# Side-chain replacements in a minibinder for a NifU family protein

The starting design is a helical minibinder of 94 residues, modelled with its first helix lying against a NifU family protein from Rhodocyclales and its fourth helix making lighter contact.

Target sequence: MTTTTPHTIRAVPLQPADLPVIEQVLAGIRPRIQADGGDIELHSASGDTVVVRMQGKCMGCIQSGETLGAIRRQLMHALGKAVRVIPALER

Starting binder sequence: PPPGELDDAALRNLMIVINMFAQEVDILRLEGSPAALRAARIAARLIRRLRRARRGRRARESARIIEQILRQFRAAGVNTHHLVRAANQFRRAN

Folding the sequences together gives this model.
């Protein structure tokens, strides 16, 4: 499978039809996260932003940073859209 | 934790902040204008310094670099609302 990134992919809004694709990408990544003692789930998706809830981080583990990047790359590949992936920021 | 040293929670939060900054650099690179590419170069360099400060658990240096990166993003026209929220979570004092 070949990937091409046109210069015009930047701010294309997420649509309702994108939601199943987003869920499928997260489902595919989830086992790897769970093997590391964490979990991830979709919190919301709108505009150019996908908000995820992340749990179960270990000390010194950089998986959350690499996980967000991996999710983003896979979403951009699957959707053909430039998106942001951010964690739900709660107490 | 010792004074001036990041604790484990701060290290975790900082890694999230670093990732969000890296996303913005990538978006600037995709935009591709000369100004965007210049901002991406500067921010990428600062992000590398931030990763080093994190590895050294250096709290004050990390906070200072975060502000430098945010300043660069603002100057480049990036909406920093979500970045500021993440940075505040990192520096939470309530």
């Amino acid at each position: 499978m070949t990937t091409t990134t046109p210069h015009t992919i930047r701010a294309v809004p997420l649509q309702p039809a994108d939601l199943p694709v987003i869920e499928q990408v997260l489902a595919g990544i989830r086992p790897r996260i769970q093997a590391d003692g964490g979990d991830i789930e979709l919190h919301s998706a709108s505009g150019d932003t996908v908000v995820v809830r992340m749990q179960g981080k270990c000390m010194g583990c950089i998986q959350s940073g690499e996980t967000l990047g991996a999710i983003r790359r896979q979403l951009m590949h699957a959707l053909g859209k430039a998106v942001r992936v951010i964690p739900a920021l709660e107490r | 934790p010792p004074p001036g040293e990041l604790d484990d929670a701060a290290l975790r939060n900082l890694m999230i902040v670093i990732n969000m900054f890296a996303q913005e650099v990538d978006i600037l690179r995709l935009e591709g204008s000369p100004a965007a590419l210049r901002a991406a170069r500067i921010a990428a360099r600062l992000i590398r310094r931030l990763r080093r400060a994190r590895r050294g658990r250096r709290a004050r240096e990390s906070a200072r670099i975060i502000e430098q990166i945010l300043r660069q993003f603002r100057a480049a026209g990036v909406n920093t609302h979500h970045l500021v929220r993440a940075a505040n979570q990192f520096r939470r004092a309530n």

Along helix 1, binder Ile16, Asn19, Met20 and Gln23 meet a target surface that includes Gly65, Leu68, Val85, Ile86 and Pro87. Binder Glu24 and Asp26 form salt bridges with target Arg84 and Arg72, respectively.

All structures and binding changes here are computed predictions, not measurements. Each candidate is made from, and compared with, the current lead, meaning the best design so far. Replacements are always in the binder.

## Glu31→Trp

Q: Glu31, on helix 1, has no steady target contact. Does Glu31→Trp send predicted binding up, down, or leave it flat?

A: Down, by a lot, so the starting design remains the current lead. The candidate cannot be placed confidently on the target. A bulky aromatic may suit this spot poorly, but the contacts do not explain the loss.

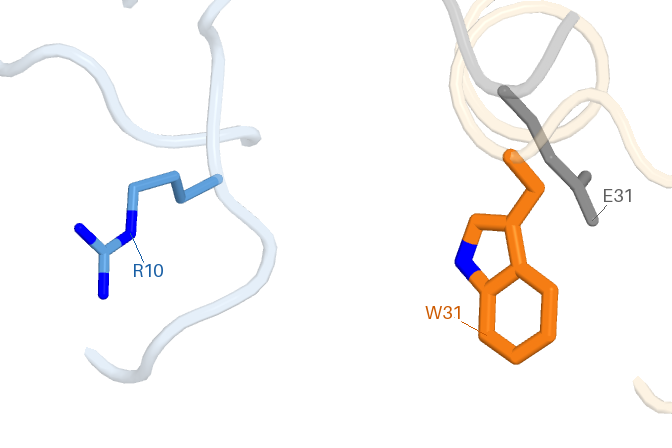
Glu31→Trp is shown with target Arg10, with the old side chain in gray, the new one in orange and the target in blue. Here and below, any dashes link polar atoms that lie close in one sampled model; the description keeps to bonds found in a majority of the models.

## His82→Arg/Gln89→Arg

Q: On helix 4, His82 grazes target Arg84 and Ile86, while Gln89 hydrogen-bonds to the backbone of target Glu90. How does making both arginine change predicted affinity?

A: It probably lowers it sharply, and the pair is dropped. No reliable binding arrangement emerges. Repulsion from target Arg84 is plausible, although the effects of the two replacements cannot be separated.

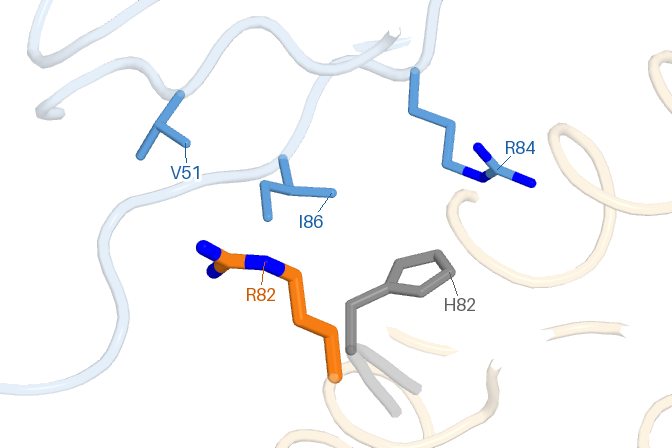
His82→Arg is shown with target Val51, Arg84 and Ile86.

## Asp8→Glu/Asp26→Met

Q: On helix 1, Asp8 has no steady partner, whereas Asp26 rests against target Arg72 in a salt bridge. What verdict would you give Asp8→Glu/Asp26→Met?

A: Unfavourable; predicted binding falls steeply, and neither replacement is kept. The modelled complex is uncertain. Methionine cannot pair with arginine's charge, which makes the missing salt bridge the likelier cause.

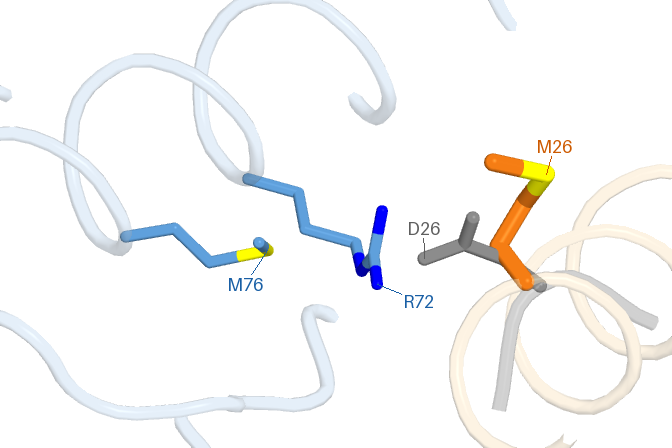
Asp26→Met is shown with target Arg72 and Met76.

## Asn19→Ile

Q: Asn19, on helix 1, lies against target Gly65 and Leu68 and hydrogen-bonds to the Gly65 backbone. Up, down, or flat: what does isoleucine do to predicted binding?

A: Down, so asparagine stays. Ile19 touches the same target residues without the hydrogen bond. Elsewhere, binder His82 gains a hydrogen bond to target Arg84, and binder Asp26 stops packing against target Arg72. Isoleucine seems to give up a polar interaction without covering enough new surface in return.

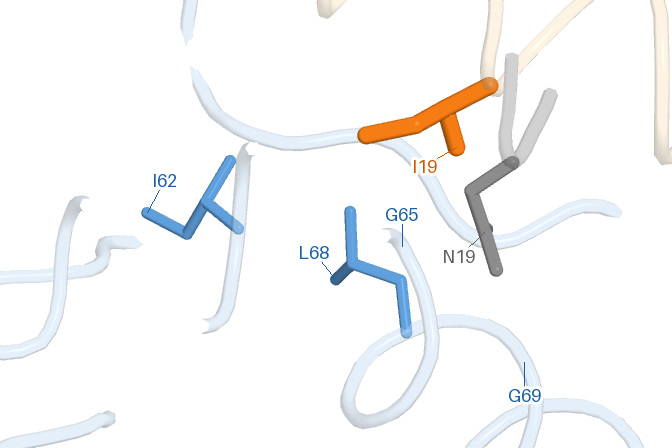
Asn19→Ile is shown with target Ile62, Gly65, Leu68 and Gly69.

## Asp8→Asn/Gln89→Glu

Q: Asp8 makes no lasting contact, and Gln89 hydrogen-bonds to the backbone of target Glu90. How does Asp8→Asn/Gln89→Glu change predicted affinity?

A: It probably leaves it about unchanged, and the current lead stands. Asn8 remains unengaged, while Glu89 loses the bond and only brushes target Leu89. That hydrogen bond appears dispensable, at least in this pairing.

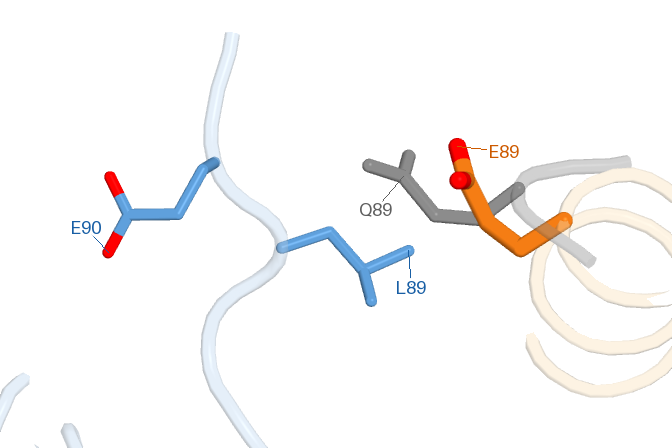
Gln89→Glu is shown with target Leu89 and Glu90.

## Arg12→Tyr/Ile27→Asp

Q: On helix 1, Arg12 has no steady target contact and Ile27 leans on target Arg84. What verdict would you give Arg12→Tyr/Ile27→Asp?

A: Unfavourable; expected binding drops heavily, with no dependable placement, and the pair is discarded. An acid beside an arginine can look attractive, but arginine also offers a hydrocarbon stem for packing. Aspartate may forfeit that nonpolar contact, though Tyr12 could share the blame.

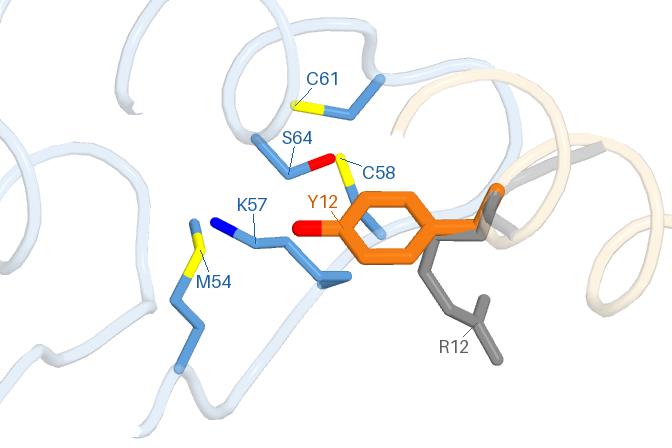
Arg12→Tyr, laid onto the earlier design's pose, is shown with target Met54, Lys57, Cys58, Cys61 and Ser64.

## Asp8→Tyr/Gln23→Asp

Q: Asp8 lacks a steady partner. Gln23, on helix 1, sits against target Arg72 and Val85 and hydrogen-bonds to the Val85 backbone. Is predicted binding up, down, or flat with Asp8→Tyr/Gln23→Asp?

A: Far down, and neither is retained. The binder finds no convincing position on the target. Aspartate is shorter than glutamine and has no side-chain hydrogen-bond donor, so it probably cannot reproduce the backbone contact. The part played by Tyr8 is unresolved.

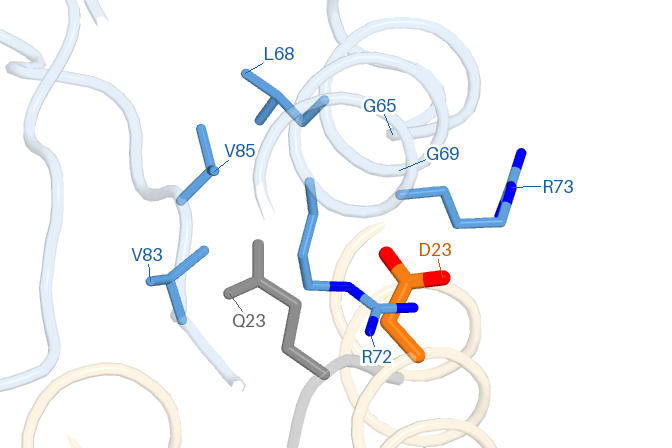
Gln23→Asp is shown with target residues including Leu68, Arg72 and Val85.

## Leu70→Ile/His82→Arg

Q: Leu70, on helix 3, has no steady target contact, and His82 lightly touches target Arg84 and Ile86. How does Leu70→Ile/His82→Arg change predicted affinity?

A: It probably lowers it greatly, leaving no trustworthy complex, so the current lead holds. Both candidates carrying binder Arg82 fare badly, which fits repulsion from target Arg84. Neither isolates it, however, and Ile70 might disturb the binder's own packing.

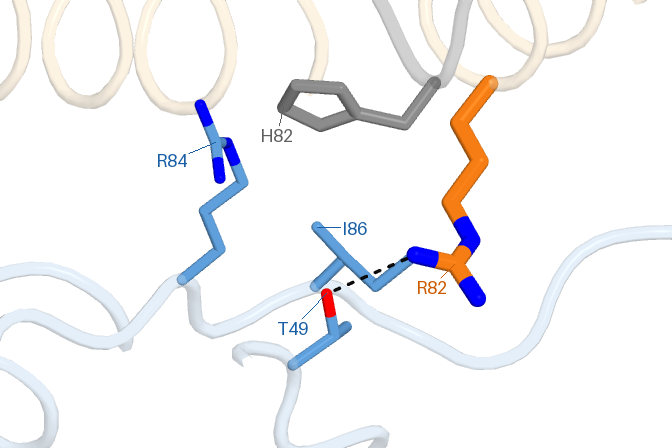
His82→Arg is shown with target Thr49, Arg84 and Ile86.

## Met15→Lys

Q: Met15, on helix 1, skims target Ile62 and Gly65. What verdict would you give lysine here?

A: Neutral; computed binding is essentially flat, and the replacement is not adopted. Lys15 makes only glancing contact with target Gly65 and Glu66. Neither long side chain seems to contribute much, even with a target acid near the lysine.

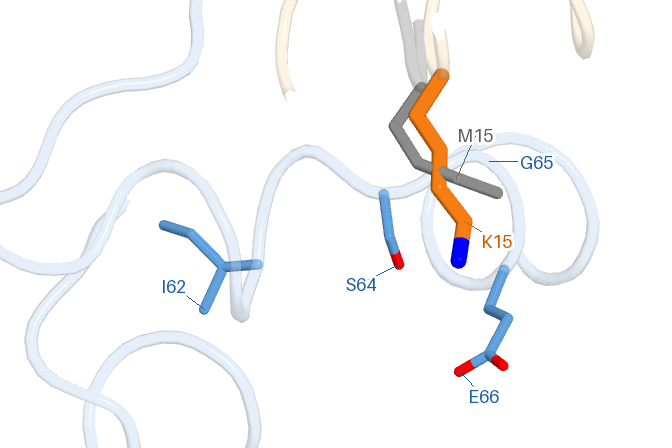
Met15→Lys is shown with target Ile62, Ser64, Gly65 and Glu66.

## Asp8→Glu/Glu31→Tyr

Q: Asp8 and Glu31 lie toward opposite ends of helix 1, neither steadily touching the target. Up, down, or flat: where does Asp8→Glu/Glu31→Tyr take predicted binding?

A: Down, and the pair is set aside. Neither new residue engages the target, and binder Asp26 loses its packing against target Arg72. Together with the tryptophan result, this suggests that position 31 prefers glutamate to an aromatic, for reasons the contacts leave unclear.

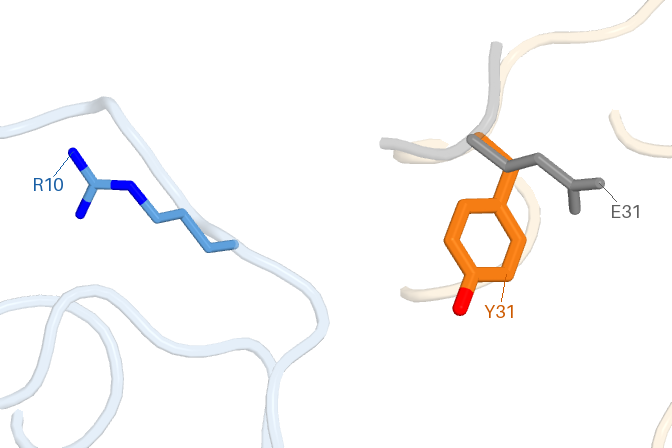
Glu31→Tyr is shown with target Arg10.

## Arg85→Trp

Q: Binder Arg85, on helix 4, just reaches target Leu89. How does tryptophan change predicted affinity?

A: It probably lowers it, so arginine stays. Trp85 settles against target Leu89, but binder Gln89 loses its hydrogen bond to the target Glu90 backbone. That bond also disappears with Asp8→Asn/Gln89→Glu at little cost, so its loss is an incomplete explanation. The large ring may fit awkwardly despite the closer contact.

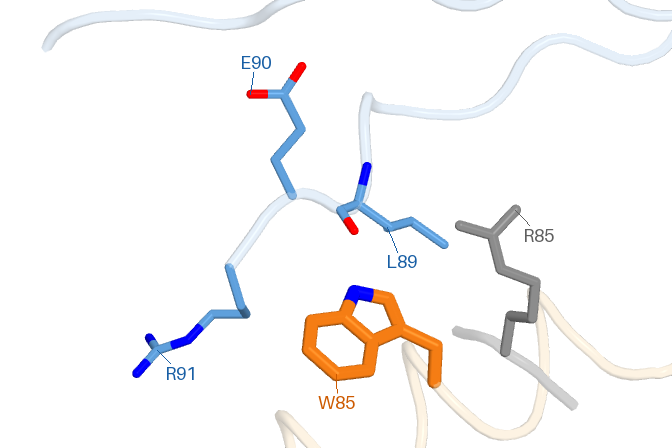
Arg85→Trp is shown with target Leu89, Glu90 and Arg91.

## Met15→Gly/Ile27→Phe

Q: Met15 grazes target Ile62 and Gly65, while Ile27 rests on target Arg84. What verdict would you give Met15→Gly/Ile27→Phe?

A: Favourable; predicted binding rises greatly, and this candidate becomes the current lead, carrying both replacements forward. Phe27 spreads across target Ala82, Val83 and Arg84. Gly15 hardly touches target Gly65, and binder Ile16 gains contact with target Leu68.

The broad ring plausibly covers the start of the target strand better than isoleucine does, while glycine may let helix 1 settle closer. Neither replacement is tested alone, so the credit cannot be divided.

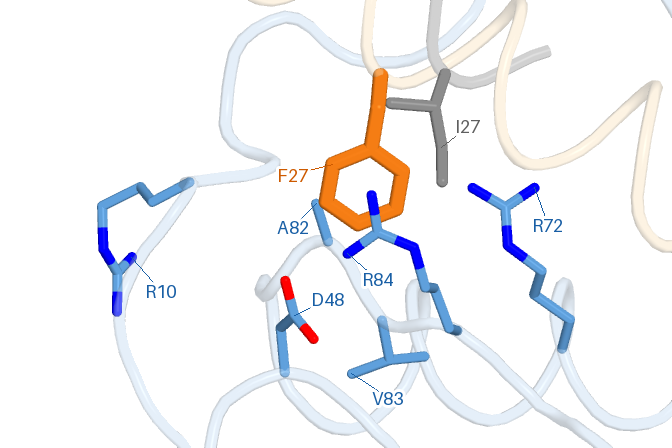
Ile27→Phe is shown with target residues including Ala82, Val83 and Arg84.

## Gln23→Glu

Q: In the current lead, Gln23 lies against target Arg72 and Arg84 and hydrogen-bonds to the target Val85 backbone. Does glutamate move predicted binding up, down, or leave it flat?

A: Down, so glutamine stays. Glu23 keeps those contacts, but others shift. Binder Asn19 leaves target Gly65 and bonds to the backbones of target Gly69 and Val85. Binder Ile16 loses target Ser64, and binder Asp8 picks up target Ile62. Despite the neighbouring arginines, the acid seems to seat helix 1 less favourably.

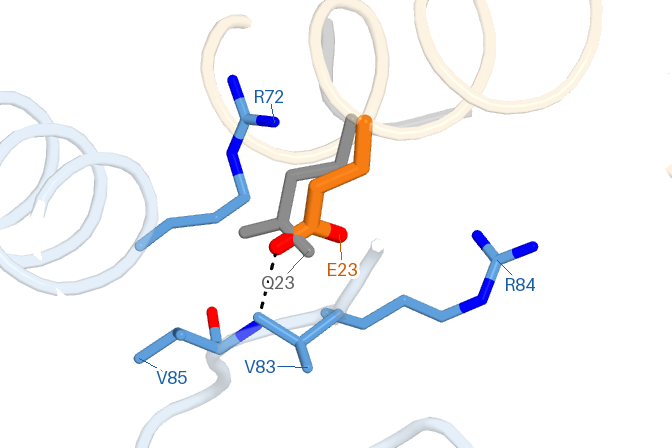
Gln23→Glu is shown with target Arg72, Val83, Arg84 and Val85.

## Leu30→Phe/Arg85→Met

Q: Leu30, on helix 1, brushes target Ile9 and Ala82, and binder Arg85 now rests against target Leu89. How does Leu30→Phe/Arg85→Met change predicted affinity?

A: It probably leaves it much the same, and the pair is not carried forward. Phe30 lies against target Ile9, Arg10 and Ala11, while Met85 retains only faint contact with target Leu89. A gain may offset a loss, or both changes may matter little.

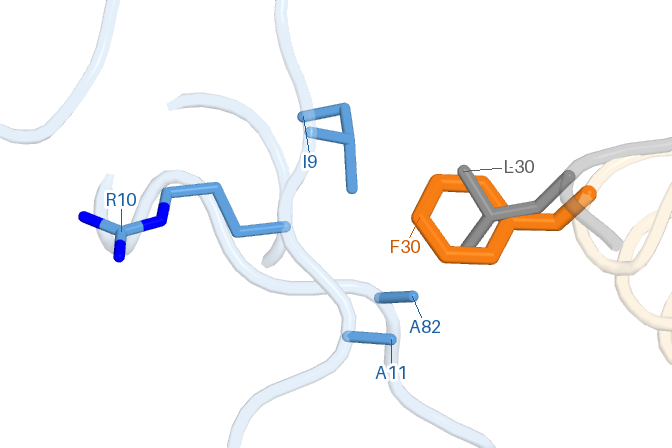
Leu30→Phe is shown with target Ile9, Arg10, Ala11 and Ala82.

## Leu11→Phe/Met20→Phe

Q: On helix 1, Leu11 skims target Ile62 and Met20 presses against target Ile86. What verdict would you give phenylalanine at both?

A: Unfavourable; modelled binding falls sharply, and the current lead stands. Phe11 has no steady contact, while Phe20 meets target Ile86 and Pro87. Binder Ile16 loses that proline, and binder Asn19 loses both its packing and its hydrogen bond at target Gly65. A rigid ring in place of flexible methionine may prop its neighbours away from the target, though Phe11 could contribute.

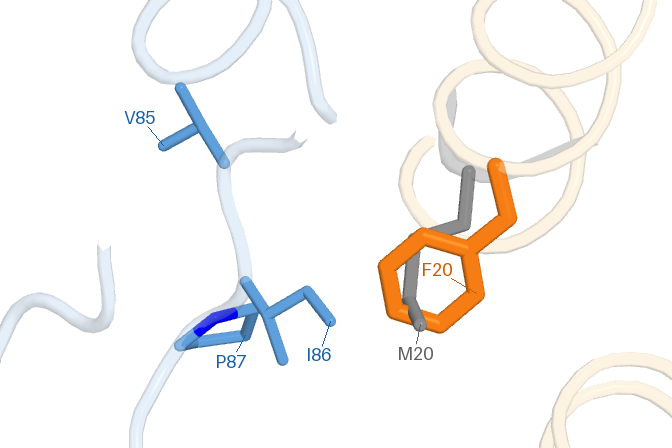
Met20→Phe is shown with target Val85, Ile86 and Pro87.

## Gln23→Met/Asp26→Val

Q: Gln23 touches target Arg72 and Arg84 and bonds to the target Val85 backbone, while Asp26 forms a salt bridge with target Arg72. Is predicted binding up, down, or flat with Gln23→Met/Asp26→Val?

A: Down by a wide margin, and both are dropped. Met23 fits against the same target residues without the hydrogen bond. Val26 loses the salt bridge and merely grazes target Ala82. Nonpolar packing apparently cannot stand in for these polar interactions, although their separate costs are unknown.

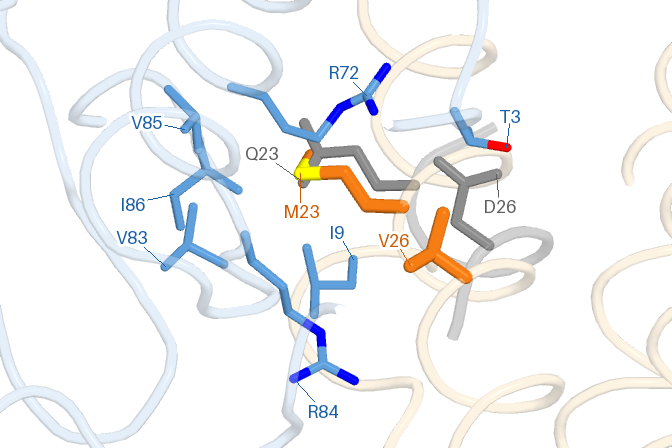
Gln23→Met/Asp26→Val is shown with target residues including Arg72, Arg84 and Val85.

## Ile16→Gln/Phe27→Glu

Q: On helix 1, Ile16 contacts target Ser64, Leu68 and Pro87, and Phe27 covers target Ala82, Val83 and Arg84. How does Ile16→Gln/Phe27→Glu change predicted affinity?

A: It probably lowers it severely, and the current lead is retained. No credible docked arrangement remains. Both positions seem to need nonpolar side chains, since polar groups are costly to remove from water. This echoes the candidate with Asp27, though neither acid is tested alone.

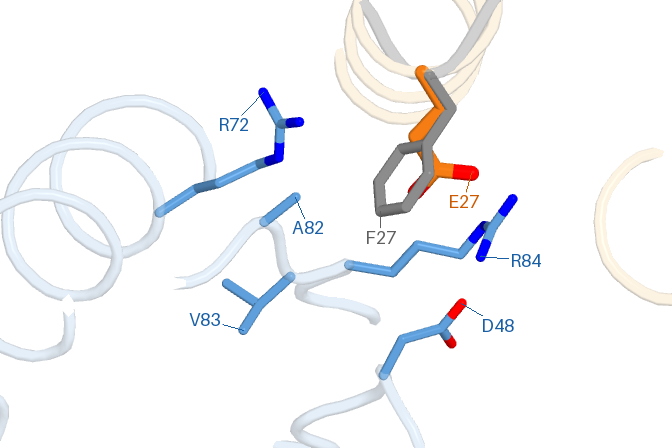
Phe27→Glu, laid onto the earlier design's pose, is shown with target Asp48, Arg72, Ala82, Val83 and Arg84.

## Asn19→Phe

Q: Asn19 touches target Gly65 and Leu68 and hydrogen-bonds to the Gly65 backbone. What verdict would you give phenylalanine here?

A: Favourable; predicted binding goes up, and this candidate becomes the current lead. Phe19 gives up the hydrogen bond but lies against target Gly65, Leu68, Gly69, Arg72 and Val85. Binder Gln23 adds a hydrogen bond to target Arg72 and packing against target Val85, and binder Arg12 reaches target Ile62.

Glycines one turn apart leave an open patch on a helix, which can accommodate a flat ring. Phenylalanine probably covers enough of this patch to repay the lost bond, whereas the smaller isoleucine, tried in the starting design, does not.

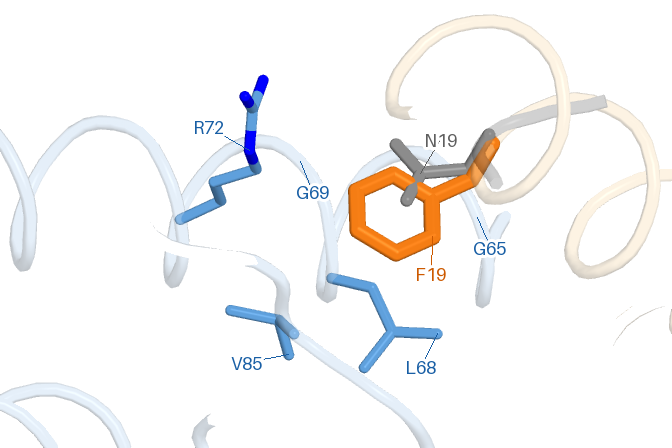
Asn19→Phe is shown with target Gly65, Leu68, Gly69, Arg72 and Val85.

## Glu61→Arg

Q: Binder Glu61, on helix 3, makes no steady target contact. Up, down, or flat: how does arginine affect predicted binding?

A: Roughly flat, so glutamate stays. Arg61 also finds no partner, and binder Arg12 loses its contact with target Ile62. The charge reversal is probably too far from the interface to matter much.

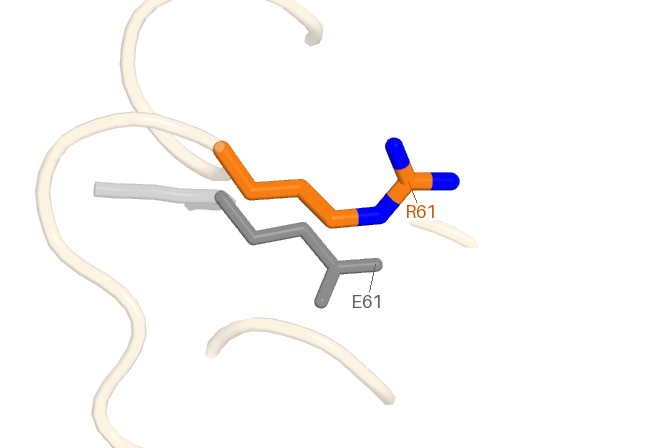
Glu61→Arg is shown with no target residue close enough to draw.

## The final design and what the target wants

The best design overall carries Met15→Gly/Asn19→Phe/Ile27→Phe. It is predicted to bind far better than the start, and its interface is modelled with confidence.

Final binder sequence: PPPGELDDAALRNLGIVIFMFAQEVDFLRLEGSPAALRAARIAARLIRRLRRARRGRRARESARIIEQILRQFRAAGVNTHHLVRAANQFRRAN

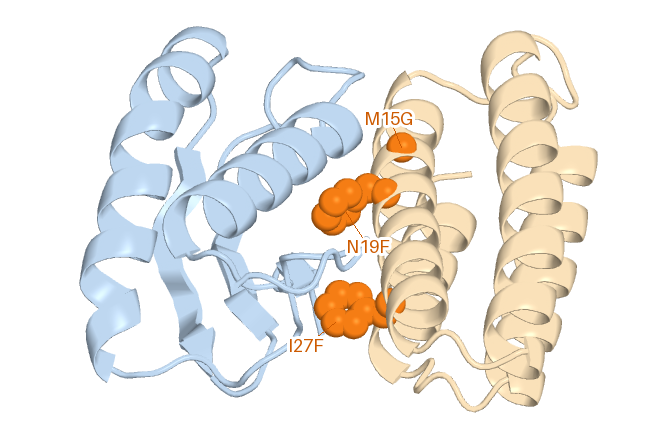
The final complex is shown with the target in pale blue, the binder in pale orange and the side chains that differ from the start as orange spheres.

The predictions favour an interface carried by helix 1, with nonpolar packing around a polar centre. An aromatic ring suits binder position 19, over target Gly65 and Gly69. Another appears to suit position 27, across target Ala82 to Arg84, at least with glycine at position 15. In the final model, binder Ile16 adds packing against target Ser64 and Leu68, and flexible binder Met20 against target Pro87.

At the polar centre, they favour a neutral glutamine at position 23, hydrogen-bonded to target Arg72 and the Val85 backbone, and an acid at position 26 paired with target Arg72. Binder Glu24 pairs with target Arg84, although no replacement tests it. From helix 4, binder His82, Arg85 and Gln89 lend support at target Ile86, Leu89 and Glu90.

The predictions disfavour isoleucine at binder position 19, glutamate at 23, and tryptophan at 31 or 85. Paired replacements also argue, less directly, against glutamine at 16, phenylalanine at 20, aspartate or methionine at 23, nonpolar residues at 26, acids at 27 and arginine at 82. Added bulk appears most useful where it covers open target surface and leaves the neighbouring contacts in place.